A nanobody against a bacterial UPF0235 protein

A methionine in a loop near the C-terminus of the target, the bacterial UPF0235 protein G01um101477_6, lay among framework, CDR1 and CDR2 side chains of the starting nanobody. All structures and outcomes described here were computed, and none was tested by experiment. Residues are numbered sequentially along each chain, without an antibody scheme, and every substitution was made in the binder.

Target: MILKVKAHPKSKKRMLKKISDTAVEVWVHEEPIEGRANKAIIELLSEELEIPKSLISIKSGSASKQKSFEIQGKPKMPRDLFG

Starting design: EVQLVESGGGLVQPGGSLRLSCAASGVTDNSGRMGWFRQAPGKGREFVATHFAFLLLDRTNYADSVKGRFTISRDNAGNSVYLQMNSLRAEDTAVYYCLFRPLRYSVDEEKYLYWGQGTQVTVSS

1. With serine in place of Asn30 and histidine in place of Leu103, the predicted interaction suffered greatly, and no reliable complex emerged. Asn30 had made no lasting contact, whereas Leu103 in CDR3 had rested against target Glu48. Position 103 was therefore the likelier cause, although neither substitution was tested alone.

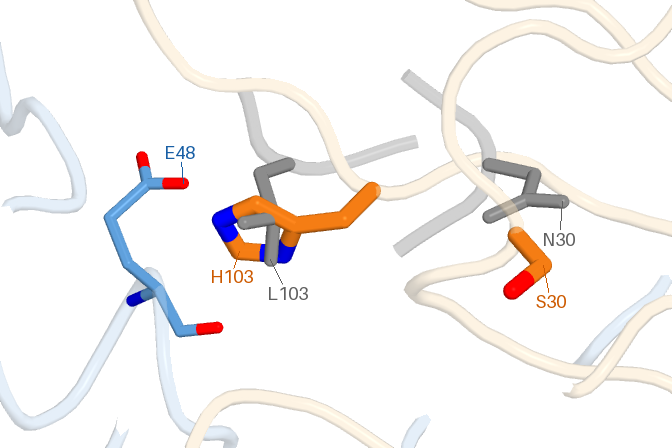
Histidine for Leu103 and serine for Asn30, shown with target Glu48; old side chains are gray, new ones orange and target residues blue. In every panel, a dashed line is a polar contact in that particular model; the text goes by what most predictions agree on, which may be fewer bonds.

2. The design with leucine in place of Arg59 performed far worse in prediction than the running best, finding no convincing pose. This CDR2 arginine had hydrogen-bonded to the target backbone at Leu49, Glu50 and Pro75 and leaned on Ile51 and Met77. Short, branched leucine perhaps lacked the reach to replace it.

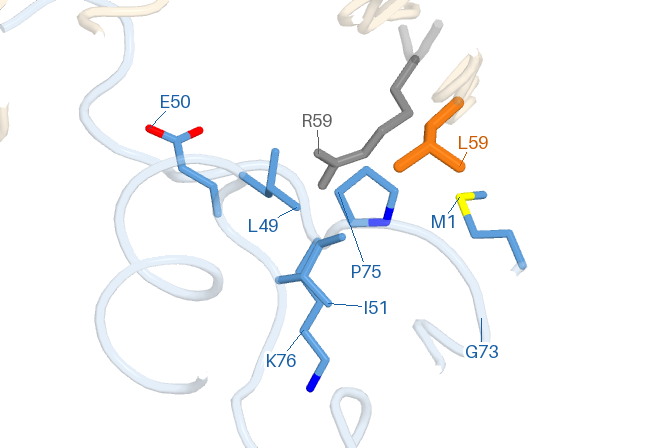
Leucine for Arg59, near target Leu49, Glu50, Ile51 and Pro75.

3. Tryptophan in place of Arg33, leucine in place of Val107 and glutamine in place of Asp108 were expected to tighten binding, and all were carried forward. The pose shifted. In CDR1, salt bridges to target Glu50 and Asp80 gave way to tryptophan packing against target Lys76, Met77, Pro78 and Leu81. Leu107 newly reached target Met15, while position 108 still had no steady partner. Added nonpolar contact may have outweighed the lost charge pairs, but no single substitution could be credited.

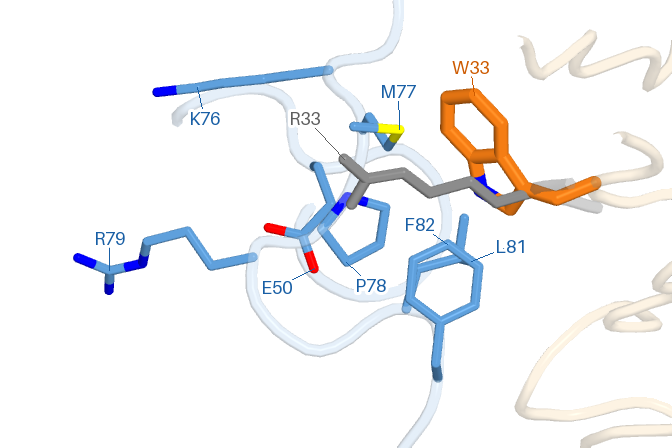
Tryptophan for Arg33, near target Glu50, Lys76, Met77, Pro78 and Leu81.

4. According to the model, glutamine in place of Leu99 increased binding, and it was kept. This CDR3 leucine no longer had a steady partner. Glutamine lay against target Leu81 and hydrogen-bonded to its backbone, probably steadying the target's tail. Binder Leu113 also reached that leucine, and binder Arg101 gained a salt bridge to target Glu48.

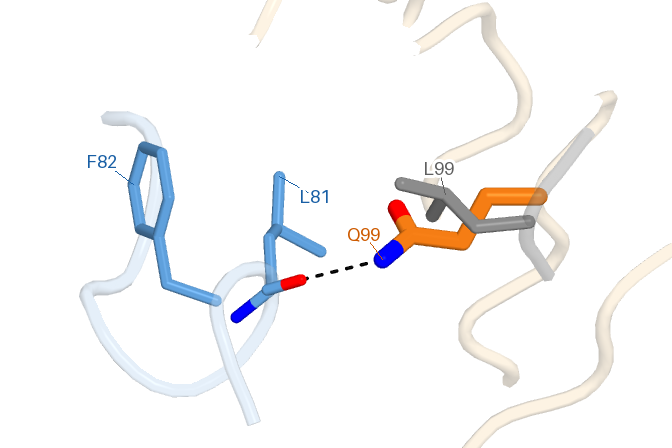
Glutamine for Leu99, beside target Leu81 and Phe82.

5. With isoleucine in place of Phe52 and glutamate in place of Gln99, the computed interaction suffered severely, leaving no dependable pose. The CDR2 ring had covered target Leu49 and Pro75. Isoleucine offered less surface, and glutamate lacked the amide donor that had presumably bonded to the backbone of target Leu81. Either could have been responsible.

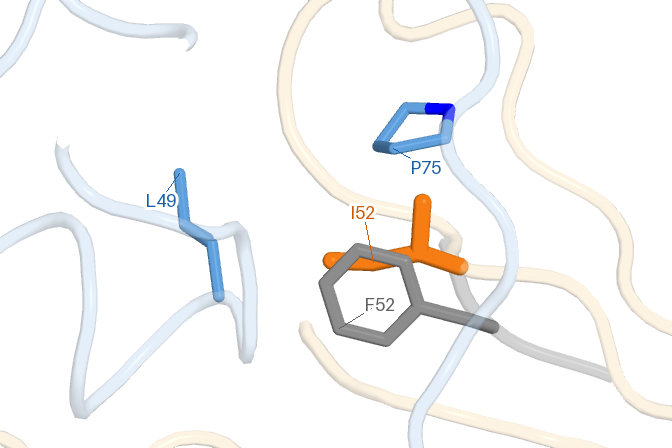
Isoleucine for Phe52, beside target Leu49 and Pro75.

6. The design with glycine in place of Leu56 and aspartate in place of Leu113 fared far worse in the model than the running best. Glycine preserved the backbone hydrogen bond to target Asp21 but lost the packing on Asp21 and Thr22. Aspartate left target Leu81, and binder Gln99 lost its bond there. Stripping nonpolar cover from both ends of the site probably contributed.

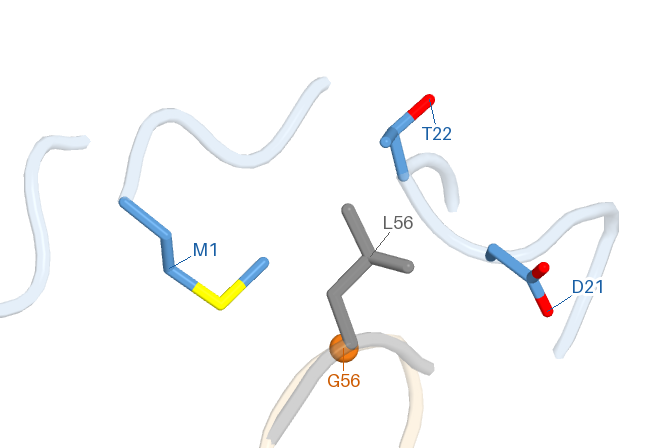
Glycine for Leu56, beside target Met1, Asp21 and Thr22.

7. Isoleucine in place of Phe54, with phenylalanine in place of Leu57, was expected to bind much less tightly than the running best. Phe54 had sat among target Leu16, Val24 and Leu49, a patch that isoleucine only grazed. Phe57 kept target Met1 and Leu49 and added Ile51, Ile71 and Pro75. The contacts thus pointed to position 54 as the likelier loss.

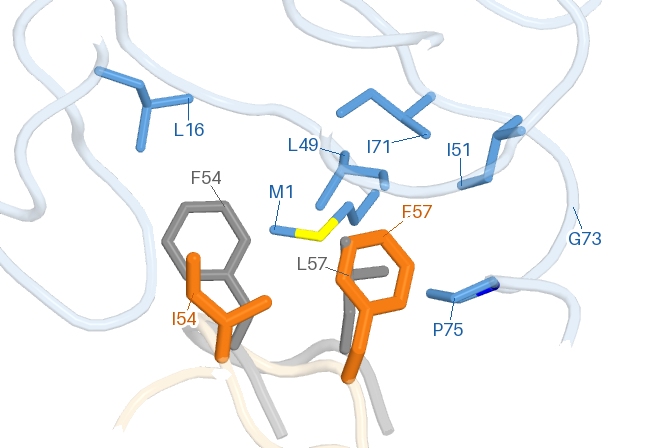
Phenylalanine for Leu57 and isoleucine for Phe54, among target Met1, Leu16, Leu49, Ile51, Ile71 and Pro75.

8. In the model, serine in place of Phe52, methionine in place of Leu55 and valine in place of Leu103 sharply decreased binding, and no credible complex formed. The original residues had touched, respectively, target Leu49 and Pro75; Leu3, Lys18, Asp21 and Val24; and Glu48. Trading a ring for small, polar serine was the most drastic change, but its share was unknown.

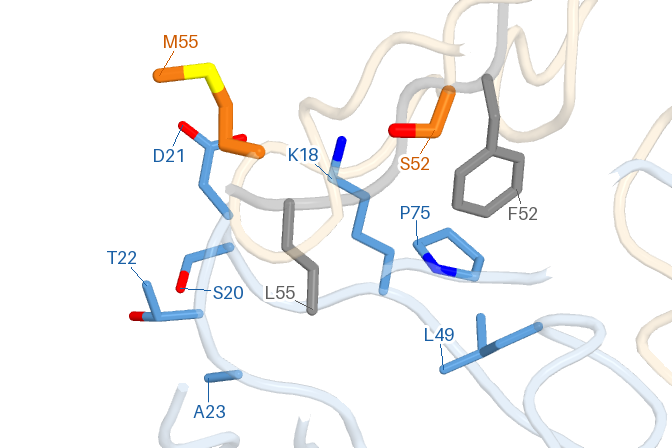
Methionine for Leu55 and serine for Phe52, near target Lys18, Asp21, Leu49 and Pro75.

9. With tyrosine in place of Leu55, the predicted interaction suffered. Tyrosine left target Lys18 and Val24, reached Met1 and Thr22, and hydrogen-bonded to the backbone of Ile2 and Thr22. However, binder Leu56 lost its backbone bond to target Asp21 and its packing there. The bulky ring apparently made its contacts at its neighbour's expense.

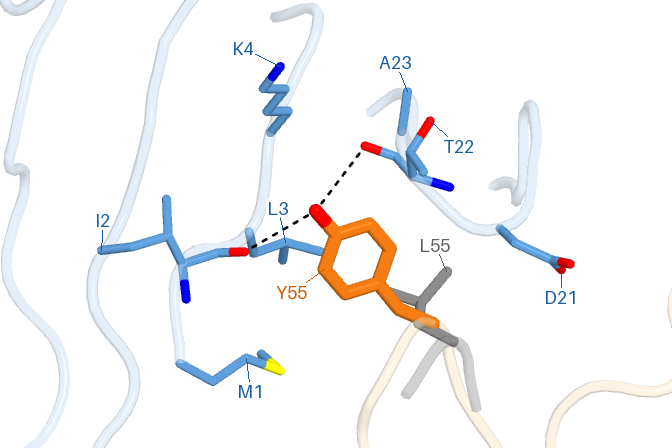
Tyrosine for Leu55, among target Met1, Ile2, Leu3, Asp21 and Thr22.

10. The design with isoleucine in place of both Phe54 and Leu55 performed far below the running best in prediction. Ile54 retained only target Leu49, while Ile55 exchanged target Lys18 and Val24 for Met1. Neither now reached target Leu16 or Val24, suggesting that these β-branched side chains filled the patch poorly.

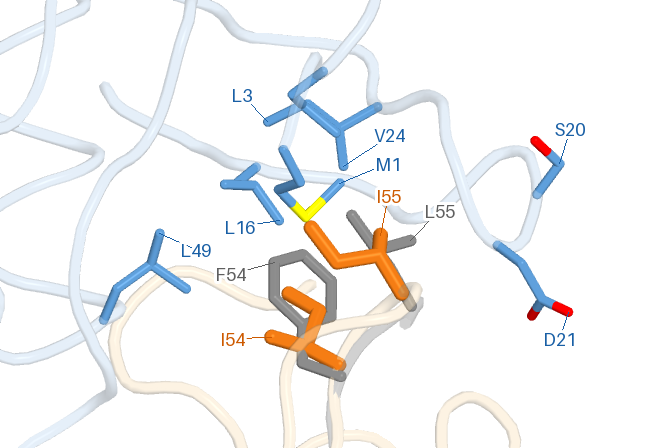
Isoleucines for Leu55 and Phe54, near target Leu3, Leu16, Asp21, Val24 and Leu49.

11. Tryptophan in place of Arg59 was expected to bind less tightly than the running best. It lay against target Lys74 and Pro75, as arginine now did, while binder Trp33 gained target Pro75 and binder Leu55 lost target Leu3. These small changes did not clearly explain the result.

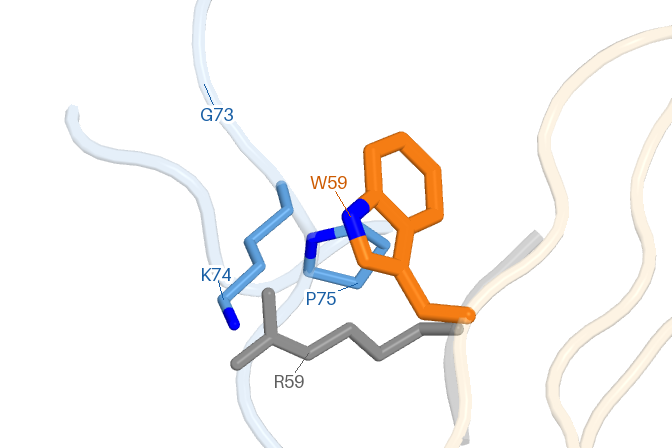
Tryptophan for Arg59, beside target Gly73, Lys74 and Pro75.

12. According to the model, phenylalanine in place of Leu57 and glycine in place of Tyr112 increased binding, and both were carried forward. The ring again extended beyond target Met1 and Leu49 to Ile51, Ile71 and Pro75, while glycine gave up tyrosine's contact with target Asp80. Fuller nonpolar packing was a plausible, though not isolated, cause. The result further implicated Ile54 in design 7.

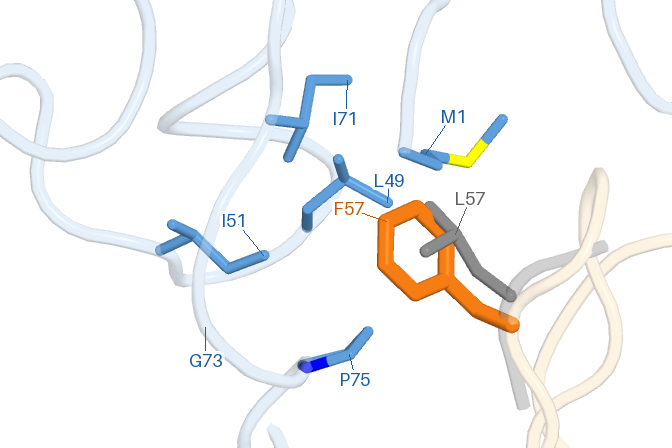
Phenylalanine for Leu57, among target Met1, Leu49, Ile51, Ile71 and Pro75.

13. With glutamate in place of Phe54, asparagine in place of Leu55 and isoleucine in place of Tyr105, the computed interaction suffered greatly and no trustworthy pose remained. Polar groups had replaced two nonpolar CDR2 contacts. In CDR3, Tyr105 had lain against target Met15, Leu16, Leu44, Glu47 and Glu48 and hydrogen-bonded to Arg14 and Glu47, which isoleucine's side chain could not do. The effects were inseparable.

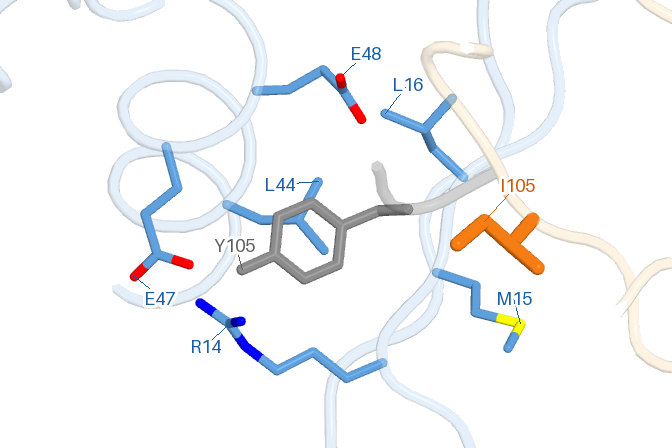
Isoleucine for Tyr105, laid onto the earlier design's pose, among target Arg14, Met15, Leu16, Leu44, Glu47 and Glu48.

14. The design with lysine in place of Trp33, glutamine in place of Arg59 and isoleucine in place of Gln108 was predicted to perform far worse than the running best. Lysine formed a salt bridge with target Asp80 but forfeited tryptophan's broad packing. Gln59 kept a backbone bond to target Pro75, and Ile108 lost the contact glutamine had acquired with target Lys17. Binder Gln99 also released target Leu81. A charge pair seemed a poor exchange for the ring, though this was not tested separately.

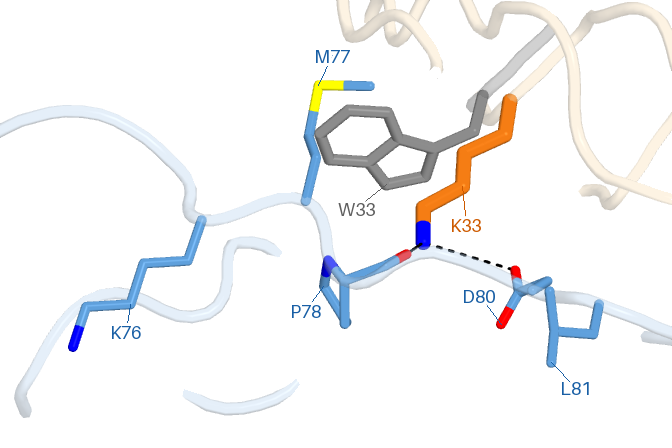
Lysine for Trp33, near target Lys76, Met77, Pro78, Asp80 and Leu81.

15. Methionine in place of Arg59 was expected to bind about as well as the running best, and arginine stayed. Methionine kept the packing on target Lys74 and Pro75 without the hydrogen bond to the proline's backbone. In this pose, a long, flexible chain apparently mattered more than charge.

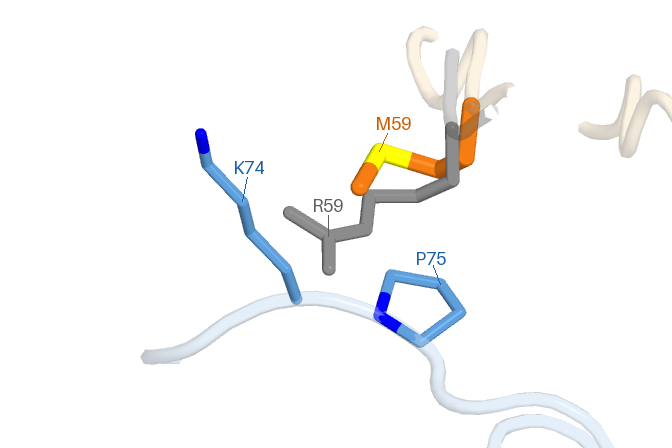
Methionine for Arg59, beside target Lys74 and Pro75.

16. In the model, leucine in place of Phe54 decreased binding. The ring had spanned target Leu16, Lys18, Val24 and Leu49, whereas leucine merely brushed Leu49. This lone substitution supported the reading of designs 7 and 10: hydrophobicity seemed insufficient without the ring's size and shape.

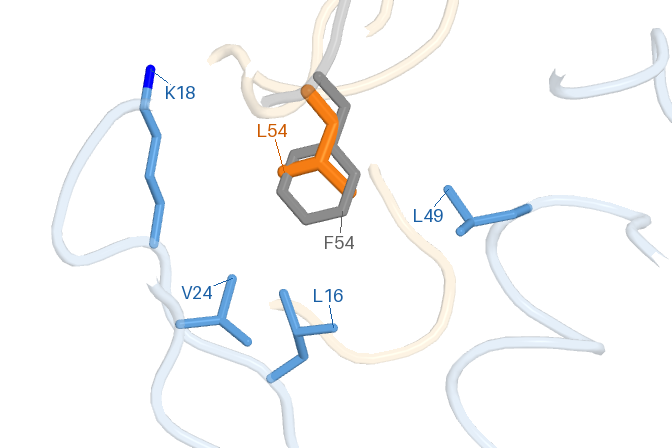
Leucine for Phe54, near target Leu16, Lys18, Val24 and Leu49.

17. With histidine in place of Tyr105, the predicted interaction suffered. Histidine preserved the main-chain bonds to target Leu16 and Glu48, a hydrogen bond to Glu47 and most of the packing. It lost the bond to target Arg14 and the packing on Glu47, probably because it was shorter.

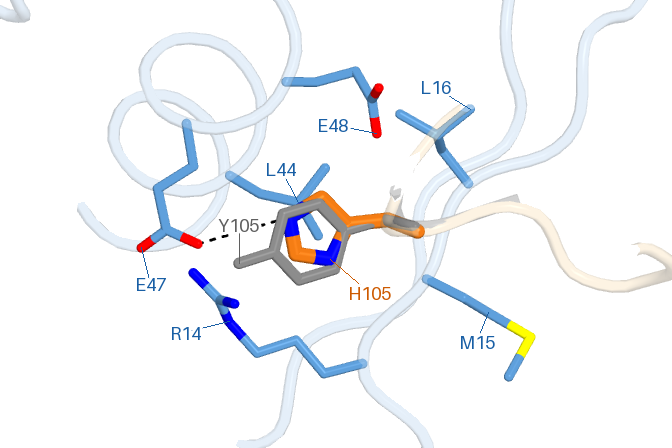
Histidine for Tyr105, among target Arg14, Met15, Leu16, Leu44, Glu47 and Glu48.

18. The design with isoleucine in place of Phe52, glycine in place of Arg101 and valine in place of Leu103 fared far worse in prediction than the running best, with no settled pose. Glycine removed the side chain that had formed salt bridges with target Glu48 and Asp80 and touched Leu81. The other substitutions shrank residues facing target Leu49, Pro75 and Glu48. Any of these could have contributed.

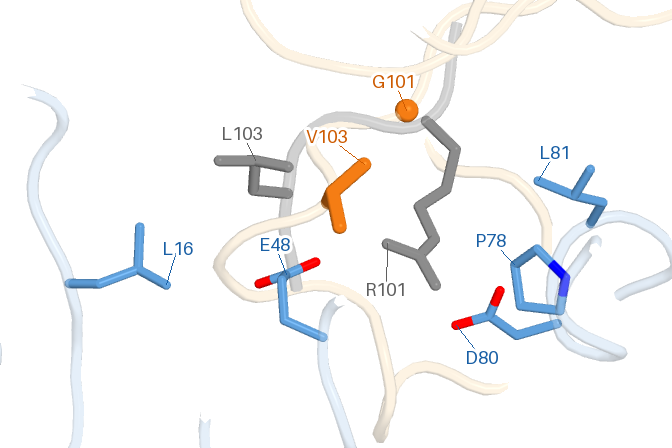
Glycine for Arg101 and valine for Leu103, laid onto the earlier design's pose, near target Glu48, Asp80 and Leu81.

The best overall was design 12, which carried Trp33, Phe57, Gln99, Leu107, Gln108 and Gly112. Its interface was modelled with confidence, and it was predicted to bind far better than the starting nanobody.

Final design: EVQLVESGGGLVQPGGSLRLSCAASGVTDNSGWMGWFRQAPGKGREFVATHFAFLLFDRTNYADSVKGRFTISRDNAGNSVYLQMNSLRAEDTAVYYCQFRPLRYSLQEEKGLYWGQGTQVTVSS

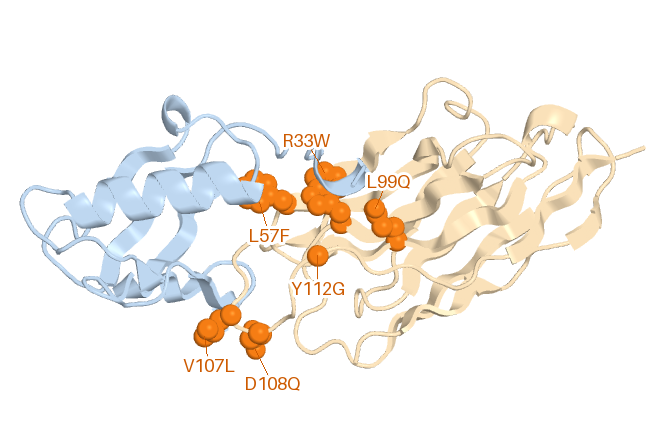
The final complex, with the target pale blue, the binder pale orange and side chains that differ from the start as orange spheres.

The predictions favored broad rings on the target's nonpolar surfaces: binder Phe52, Phe54 and Phe57 around target Leu49, and binder Trp33 over target Met77, Pro78 and Leu81. They favored precise polar partners nearby, with binder Tyr105 reaching target Arg14 and Glu47, and binder Gln99 bonding to the backbone of target Leu81. Binder position 59 suited long, flexible arginine or methionine, and position 55 suited leucine over tyrosine. Support for Phe52, Phe57 and Trp33 came only from combined substitutions, as did that for Arg101 between the target's acidic residues and for leucines at binder positions 56, 103, 107 and 113. The predictions disfavored shrinking the rings, putting polar groups on nonpolar patches, and adding bulk that disturbed the backbone pairing with target Asp21.